Mutations in a minibinder against a bacterial DUF192 domain-containing protein

Target sequence: MKAASVLPPTLFALLVAASPAQATAPCPPQVASQVRVATQVFRVEVAAGEAERARGLSGRKSLPAGSGMWFVFPAPGKHAFWMQDMAFAIDLVWIGPDRRVLGAQGLTPCGPRDCPVQHPPAPVAFVLEVNAGAFAGKPGDRVEWTCSP

Starting binder sequence: MTESPAARRRREAEALRRLERLMEREGISAGDIEPEALAQLEKIVRRFPDMPLSTMEQLLLLAKAGDPPDELSFA

Predicted complex (target, then binder):
């Protein structure tokens, strides 16, 4: 008649632990068409293969307004970036495995003799690149994505 | 016009020779670098054979510290 009779067959407690994350999980990030950070939504091209990530936006003349590139890594890590062969400025957004913004920085094209490597502030699972000045988010902001039907 | 595979391999070899000369200039031997870190550095240098020497030096110092990036991407 003690506390044991007030507990339901509590084996259903497992539902509570799994529900929030799985109920809100997005489609696979490798097939995302849009990325949302705070109140902003960007239409993205995905770089999920090694060759696609290595190439990035290099060689392109511009990036359309409201568009971005969504980098997806197979594992969180020290995934570094550089502006070699870039023709325009960007905002680079570092995103952790917890799907939160770690930080962001504006980058300009580098010259042929001095092209600094940009390092993530902590292990990243994703990077979002958009036009310079387009990103208005903050560290800690949640990152979500959607996929086309 | 795309680069032939043979021309690409020659540029990669040239980049690795530049890395070797940079290491000699900096007084860094291959034995000063963990084998896995050196292999990662060489993979990155082959991936980007037109890398400026200043960028190569940044990566060399990280590899010597045992901490090369896991991947380098054009932005």
């Amino acid at each position: 008649m003690k506390a044991a009779s007030v507990l339901p067959p509590t084996l259903f407690a497992l539902l509570v632990a799994a529900s929030p994350a799985q109920a809100t999980a997005p489609c696979p990030p490798q097939v995302a068409s849009q990325v949302r950070v705070a109140t902003q939504v960007f239409r993205v091209e995905v770089a999920a293969g090694e060759a696609e990530r290595a190439r990035g936006l290099s060689g392109r003349k511009s990036l359309p307004a409201g568009s971005g590139m969504w980098f997806v890594f197979p594992a969180p890590g020290k995934h570094a970036f550089w502006m070699q062969d870039m023709a325009f400025a960007i905002d680079l957004v570092w995103i952790g495995p917890d799907r939160r913004v770690l930080g962001a920085q504006g980058l300009t094209p580098c010259g042929p003799r001095d092209c600094p490597v940009q390092h993530p502030p902590a292990p990243v699972a994703f990077v979002l690149e958009v036009n310079a000045g387009a990103f208005a988010g903050k560290p800690g902001d949640r990152v979500e994505w959607t996929c086309s039907p | 016009m795309t680069e032939s595979p043979a021309a690409r391999r020659r540029r990669e070899a040239e980049a690795l020779r530049r890395l070797e000369r940079l290491m000699e200039r900096e007084g860094i031997s291959a034995g000063d670098i963990e084998p896995e870190a050196l292999a990662q550095l060489e993979k990155i240098v082959r991936r980007f054979p037109d890398m400026p020497l200043s960028t190569m030096e940044q990566l060399l110092l990280l590899a010597k510290a045992g901490d090369p990036p896991d991947e380098l991407s054009f932005a």

The binder's C-terminal strand paired with the target strand carrying Ala80 to Trp82. Its helices met the target's Glu50, Trp82 and the loop from Pro112 to Val117. All structures and outcomes here are computational predictions, not assay results. Each candidate carried one binder mutation and was compared with the running best, initially the starting design.

The first candidate changed Thr55 to Ser. The threonine, in the third helix, lay against target Trp82 and hydrogen-bonded to the backbone of target Cys115. Predicted affinity was lower. Serine kept both interactions, but contacts shifted elsewhere, and binder Leu72 lost target Val117. The missing methyl group may have supported the surrounding packing.

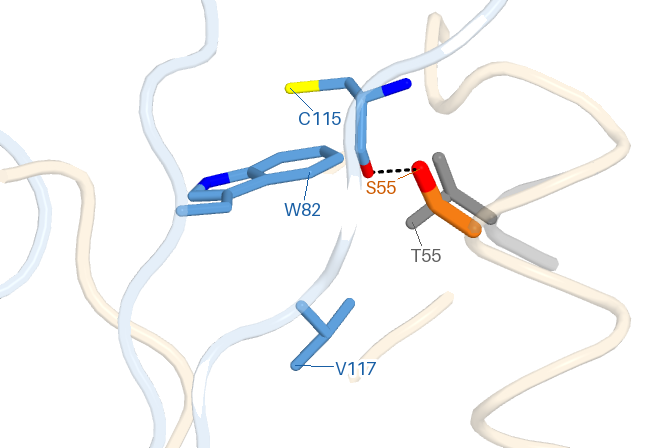
Thr55 to Ser near target Trp82, Cys115 and Val117, with the old side chain gray, the new one orange and target residues blue. Here and below, any dashes link polar atoms that lie close in one sampled model; the discussion ignores those that don't recur across predictions.

Next came Asp70 to Glu, at a loop residue hydrogen-bonded to the backbone of target Lys78. This was predicted to diminish binding. Glutamate kept the backbone pairing and touched target His79, but lost the side-chain hydrogen bond, probably because its carboxylate reached too far.

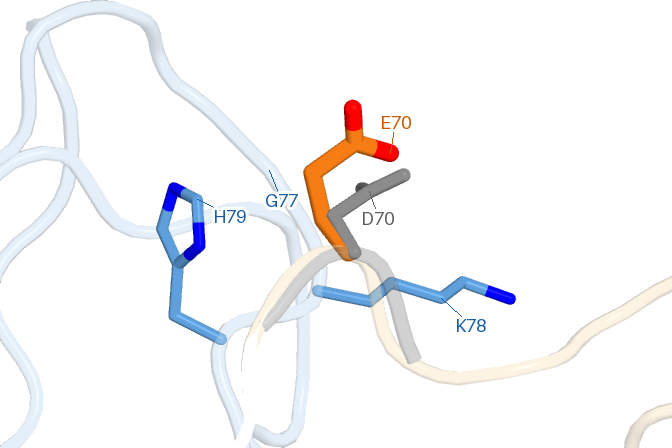
Asp70 to Glu beside target Gly77, Lys78 and His79.

Arg47 to Asn replaced a second-helix residue that lay against target Glu50 and formed a salt bridge with it. Predicted affinity was about the same, and the running best stood. Asparagine hardly reached the glutamate, suggesting that the bridge contributed little.

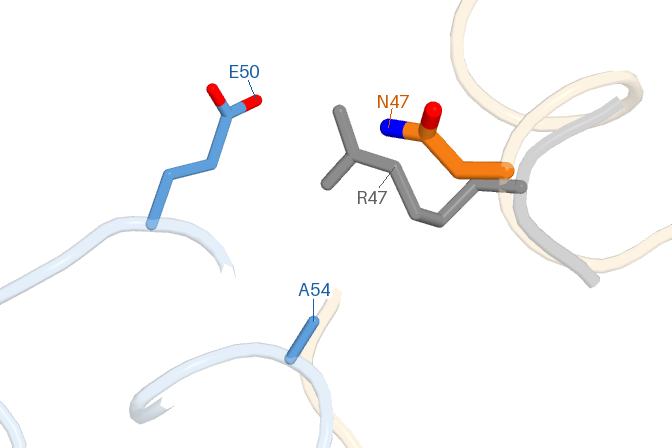
Arg47 to Asn with target Glu50 and Ala54.

In the strand, Ser73 was changed to Asp. The serine hydrogen-bonded to the backbone of target Arg53, rested on target Phe81 and paired with target Ala80 and Trp82. Predicted affinity was far lower. The pairing survived, but the bond to Arg53 did not. A carboxylate cannot donate a hydrogen bond as a hydroxyl can, and burying its charge beside Phe81 was probably costly.

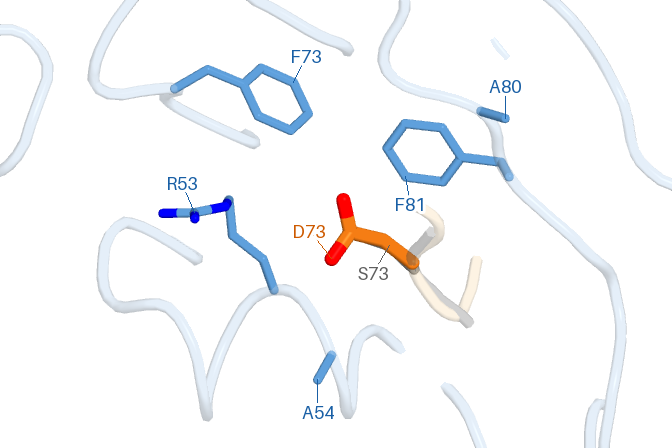
Ser73 to Asp among target Arg53, Ala54, Phe73, Ala80 and Phe81.

Asp67 to Asn altered a loop residue that formed a salt bridge with target Lys78. The mutation was predicted to be harmless, without improving on the running best. Asparagine hydrogen-bonded to the same lysine, so a neutral polar partner apparently sufficed.

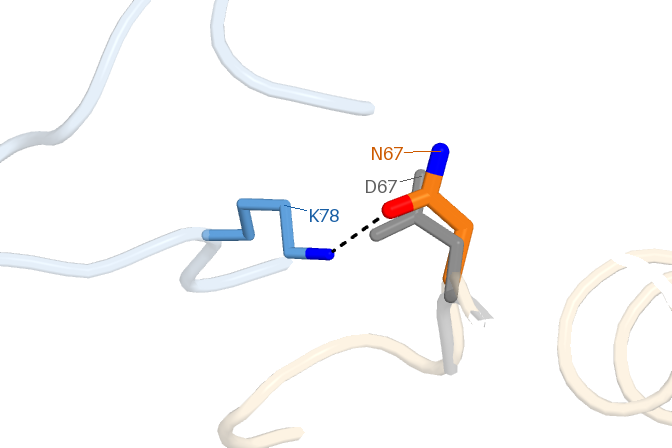
Asp67 to Asn next to target Lys78.

Another candidate took Glu71 to Arg. On the target, this strand residue formed a salt bridge with Arg53, touched Phe73, paired with Ala80 and sat near the like-charged Glu50. The swap was predicted to be harmful. Arginine added contact with target His79, but put a positive charge beside Arg53, and binder Lys43 lost its bridge to target Glu50. Those lost attractions likely outweighed any relief from repulsion by Glu50.

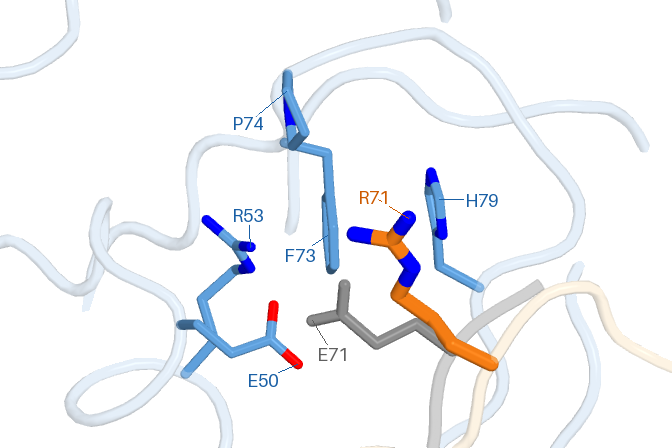
Glu71 to Arg with target Glu50, Arg53, Phe73, Pro74 and His79.

Ala75 to Met changed the binder's C-terminal residue, which made backbone hydrogen bonds with target Leu57 and Trp82 and touched target Met86. It was predicted to diminish binding sharply. Methionine kept those bonds and reached in among target Phe81, Met83, Ile90, Leu92, Leu107 and Glu129. The added contacts may have reflected crowding in a space suited to a small residue.

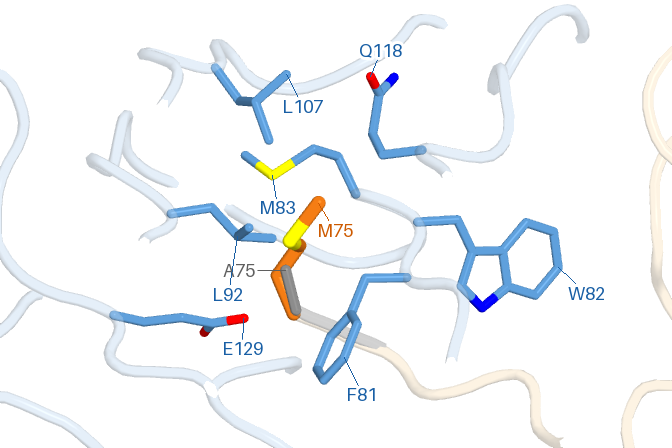
Ala75 to Met amid target Phe81, Trp82, Met83, Leu92, Leu107, Gln118 and Glu129.

Glu71, the salt-bridge partner of target Arg53, was then changed to Tyr. Predicted affinity came out lower. The ring lay against target Glu50 and the backbone pairing held, but the Arg53 bridge disappeared, as did the one from binder Lys43 to target Glu50. Both Glu71 variants shared these losses, suggesting that the acid was useful despite its like-charged neighbor.

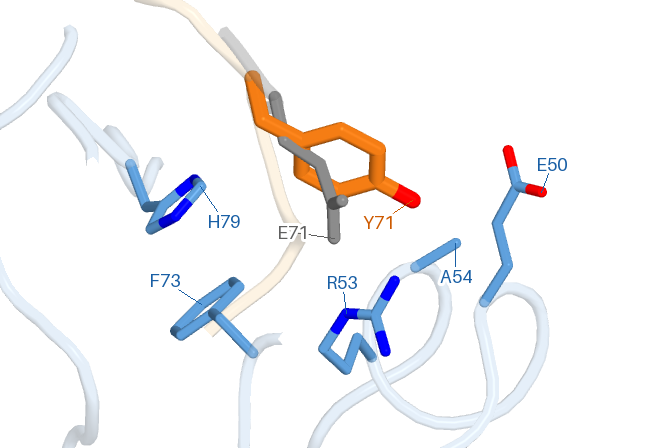
Glu71 to Tyr with target Glu50, Arg53, Ala54, Phe73 and His79.

Gln58 to Phe replaced a third-helix side chain that hydrogen-bonded to the backbone of target Val117. The result was a much lower predicted affinity. Phenylalanine leaned on the valine but offered no hydrogen bond, probably leaving a polar backbone group covered and unpartnered.

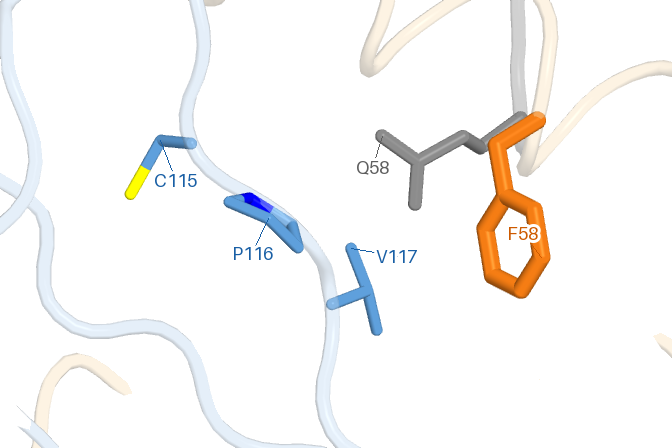
Gln58 to Phe beside target Cys115, Pro116 and Val117.

In the same helix, Ser54 was changed to Asp. The serine hydrogen-bonded to the backbone of target Arg113. Predicted affinity was essentially unchanged, and the serine stayed. Aspartate only grazed Arg113, and binder Pro52 lost contact with target Pro112 and Arg113, so this edge of the site seemed tolerant.

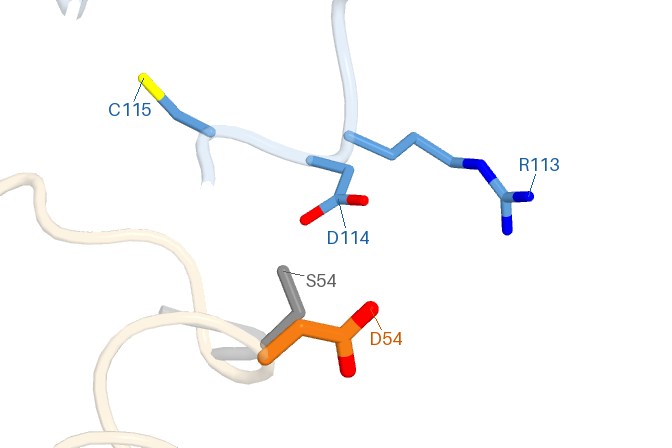
Ser54 to Asp near target Arg113, Asp114 and Cys115.

Leu72 to Phe enlarged a strand residue nestled against target Ala80, Phe81, Trp82 and Val117. This was predicted to be harmless but no better, and was not kept. Phenylalanine met the same partners, suggesting that the hydrophobic patch accepted either shape.

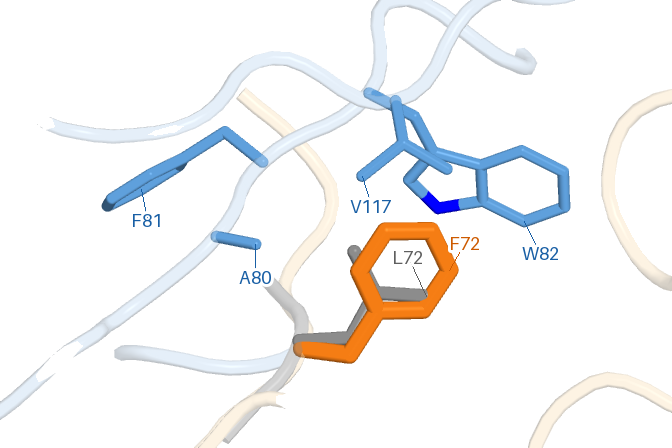
Leu72 to Phe against target Ala80, Phe81, Trp82 and Val117.

Arg47, with its salt bridge to target Glu50, was next changed to Met. The mutation was predicted to boost binding, and this candidate became the running best. Methionine lay against Glu50 and also reached target Ala54. Since asparagine had shed the charge without benefit, the gain likely came from this added nonpolar packing.

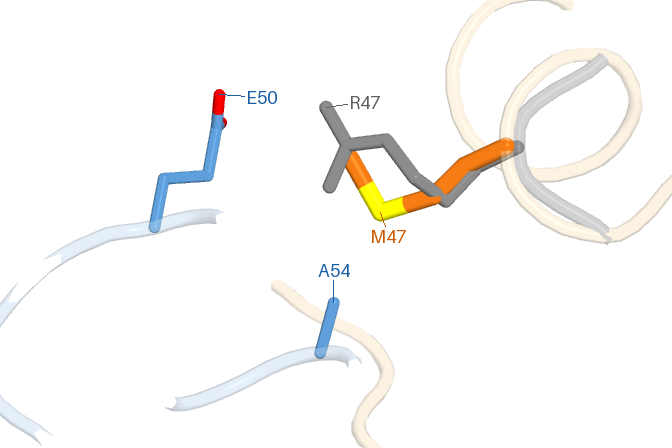
Arg47 to Met with target Glu50 and Ala54.

With Met47 in place, Phe48 was changed to Tyr. This loop residue now contacted both Ala54 and Trp82 of the target. Predicted affinity was lower than for the running best. Tyrosine kept both contacts and added a hydrogen bond to the Ala54 backbone. That bond may not have repaid the cost of taking the hydroxyl out of water.

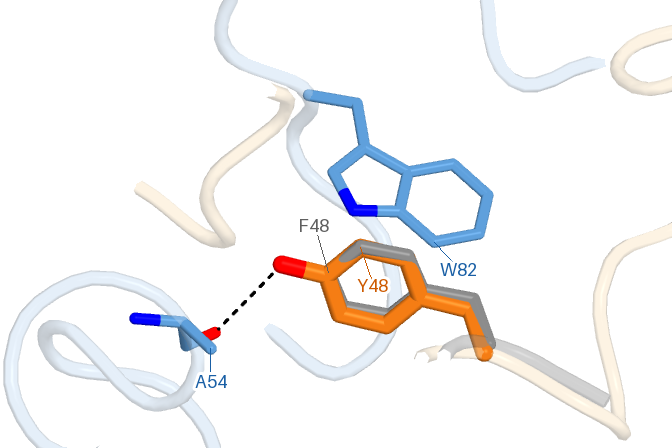
Phe48 to Tyr with target Ala54 and Trp82.

Pro68 to Ser altered a loop residue that scarcely touched target Lys78. It was predicted to be very harmful. Serine was similarly detached, and binder Asp67 lost its packing against the lysine. These contacts hardly explain so large an effect, but proline's rigidity may have shaped the loop leading into the strand.

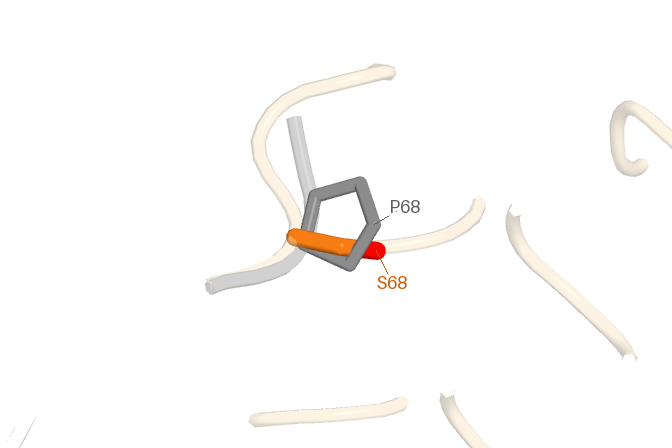
Pro68 to Ser, with no target residue close enough to be drawn.

Phe74 to Arg replaced a strand residue that paired with the backbone of target Ala54 and lay against target Ala54, Arg55, Ser58, Trp82 and Gln84. This was predicted to be helpful, and it joined Met47 in the running best. Arginine formed a salt bridge with target Asp85 and hydrogen-bonded to Gln84 and the Ala54 backbone. Its own backbone now paired with target Arg53, while binder Ser73 traded its bond to that residue for packing. A long basic side chain probably suited these polar surroundings better than a ring.

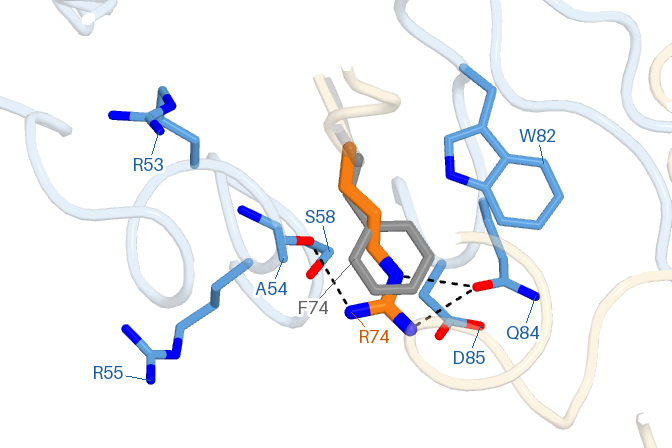
Phe74 to Arg among target Arg53, Ala54, Arg55, Ser58, Trp82, Gln84 and Asp85.

Arg74 to Lys then changed the new partner of target Gln84 and Asp85. Predicted affinity was about level, so arginine remained. Lysine kept the Asp85 salt bridge without the hydrogen bond to Gln84, which suggested that charge and reach mattered more than arginine's particular bonds.

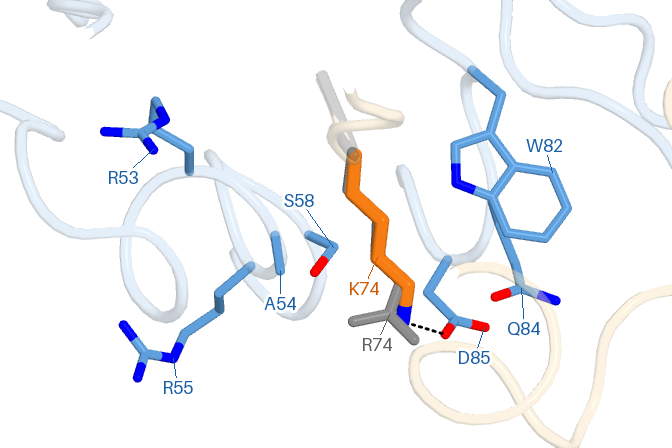
Arg74 to Lys among target Arg53, Ala54, Arg55, Ser58, Trp82, Gln84 and Asp85.

Phe48, resting on target Ala54 and Trp82, was also changed to Leu. Predicted affinity was far lower. Leucine kept only Trp82, while binder Met47 also lost target Ala54 and binder Leu59 lost target Val117. Taken with the tyrosine result, this implied that the position needed the span of a ring without a polar tip.

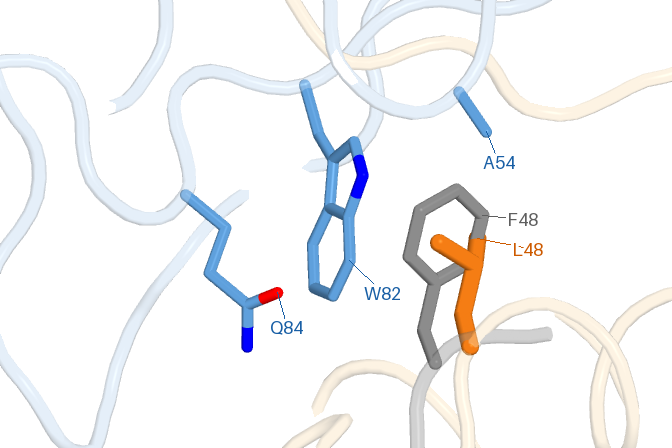
Phe48 to Leu near target Ala54, Trp82 and Gln84.

The best design overall carried Arg47 to Met and Phe74 to Arg. Its predicted affinity was far higher than the starting design's, and its interface was modelled with confidence.

Final binder sequence: MTESPAARRRREAEALRRLERLMEREGISAGDIEPEALAQLEKIVRMFPDMPLSTMEQLLLLAKAGDPPDELSRA

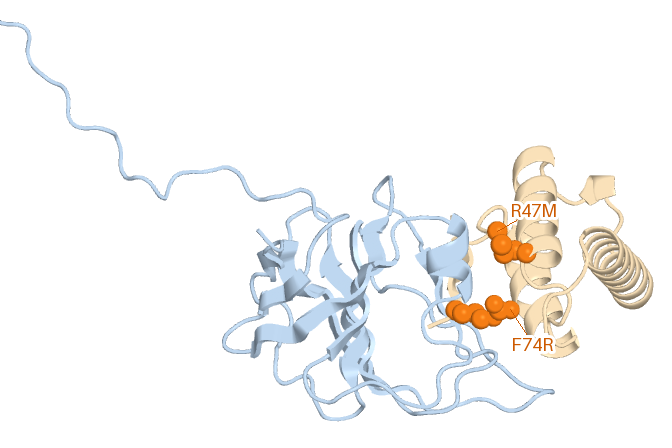
The whole final complex, with the target pale blue, the binder pale orange and the side chains that differ from the start as orange spheres.

The predictions favored a binder strand paired with target Ala80 and Trp82, with hydrophobic side chains covering target Trp82 and Ala54. On the binder, that meant Met at 47, Phe at 48, Thr at 55 and Leu or Phe at 72. They also favored matched polar partners: Arg or Lys at 74 for target Asp85, Glu at 71 for target Arg53, Gln at 58 for the target's Val117 backbone and Asp at 70 for its Lys78 backbone. Binder positions 54 and 67 tolerated the polar substitutions tried. The mutations most clearly disfavored were an acid in place of Ser73, bulk in place of Ala75, a ring in place of Gln58, a smaller side chain in place of Phe48 and the loss of Pro68.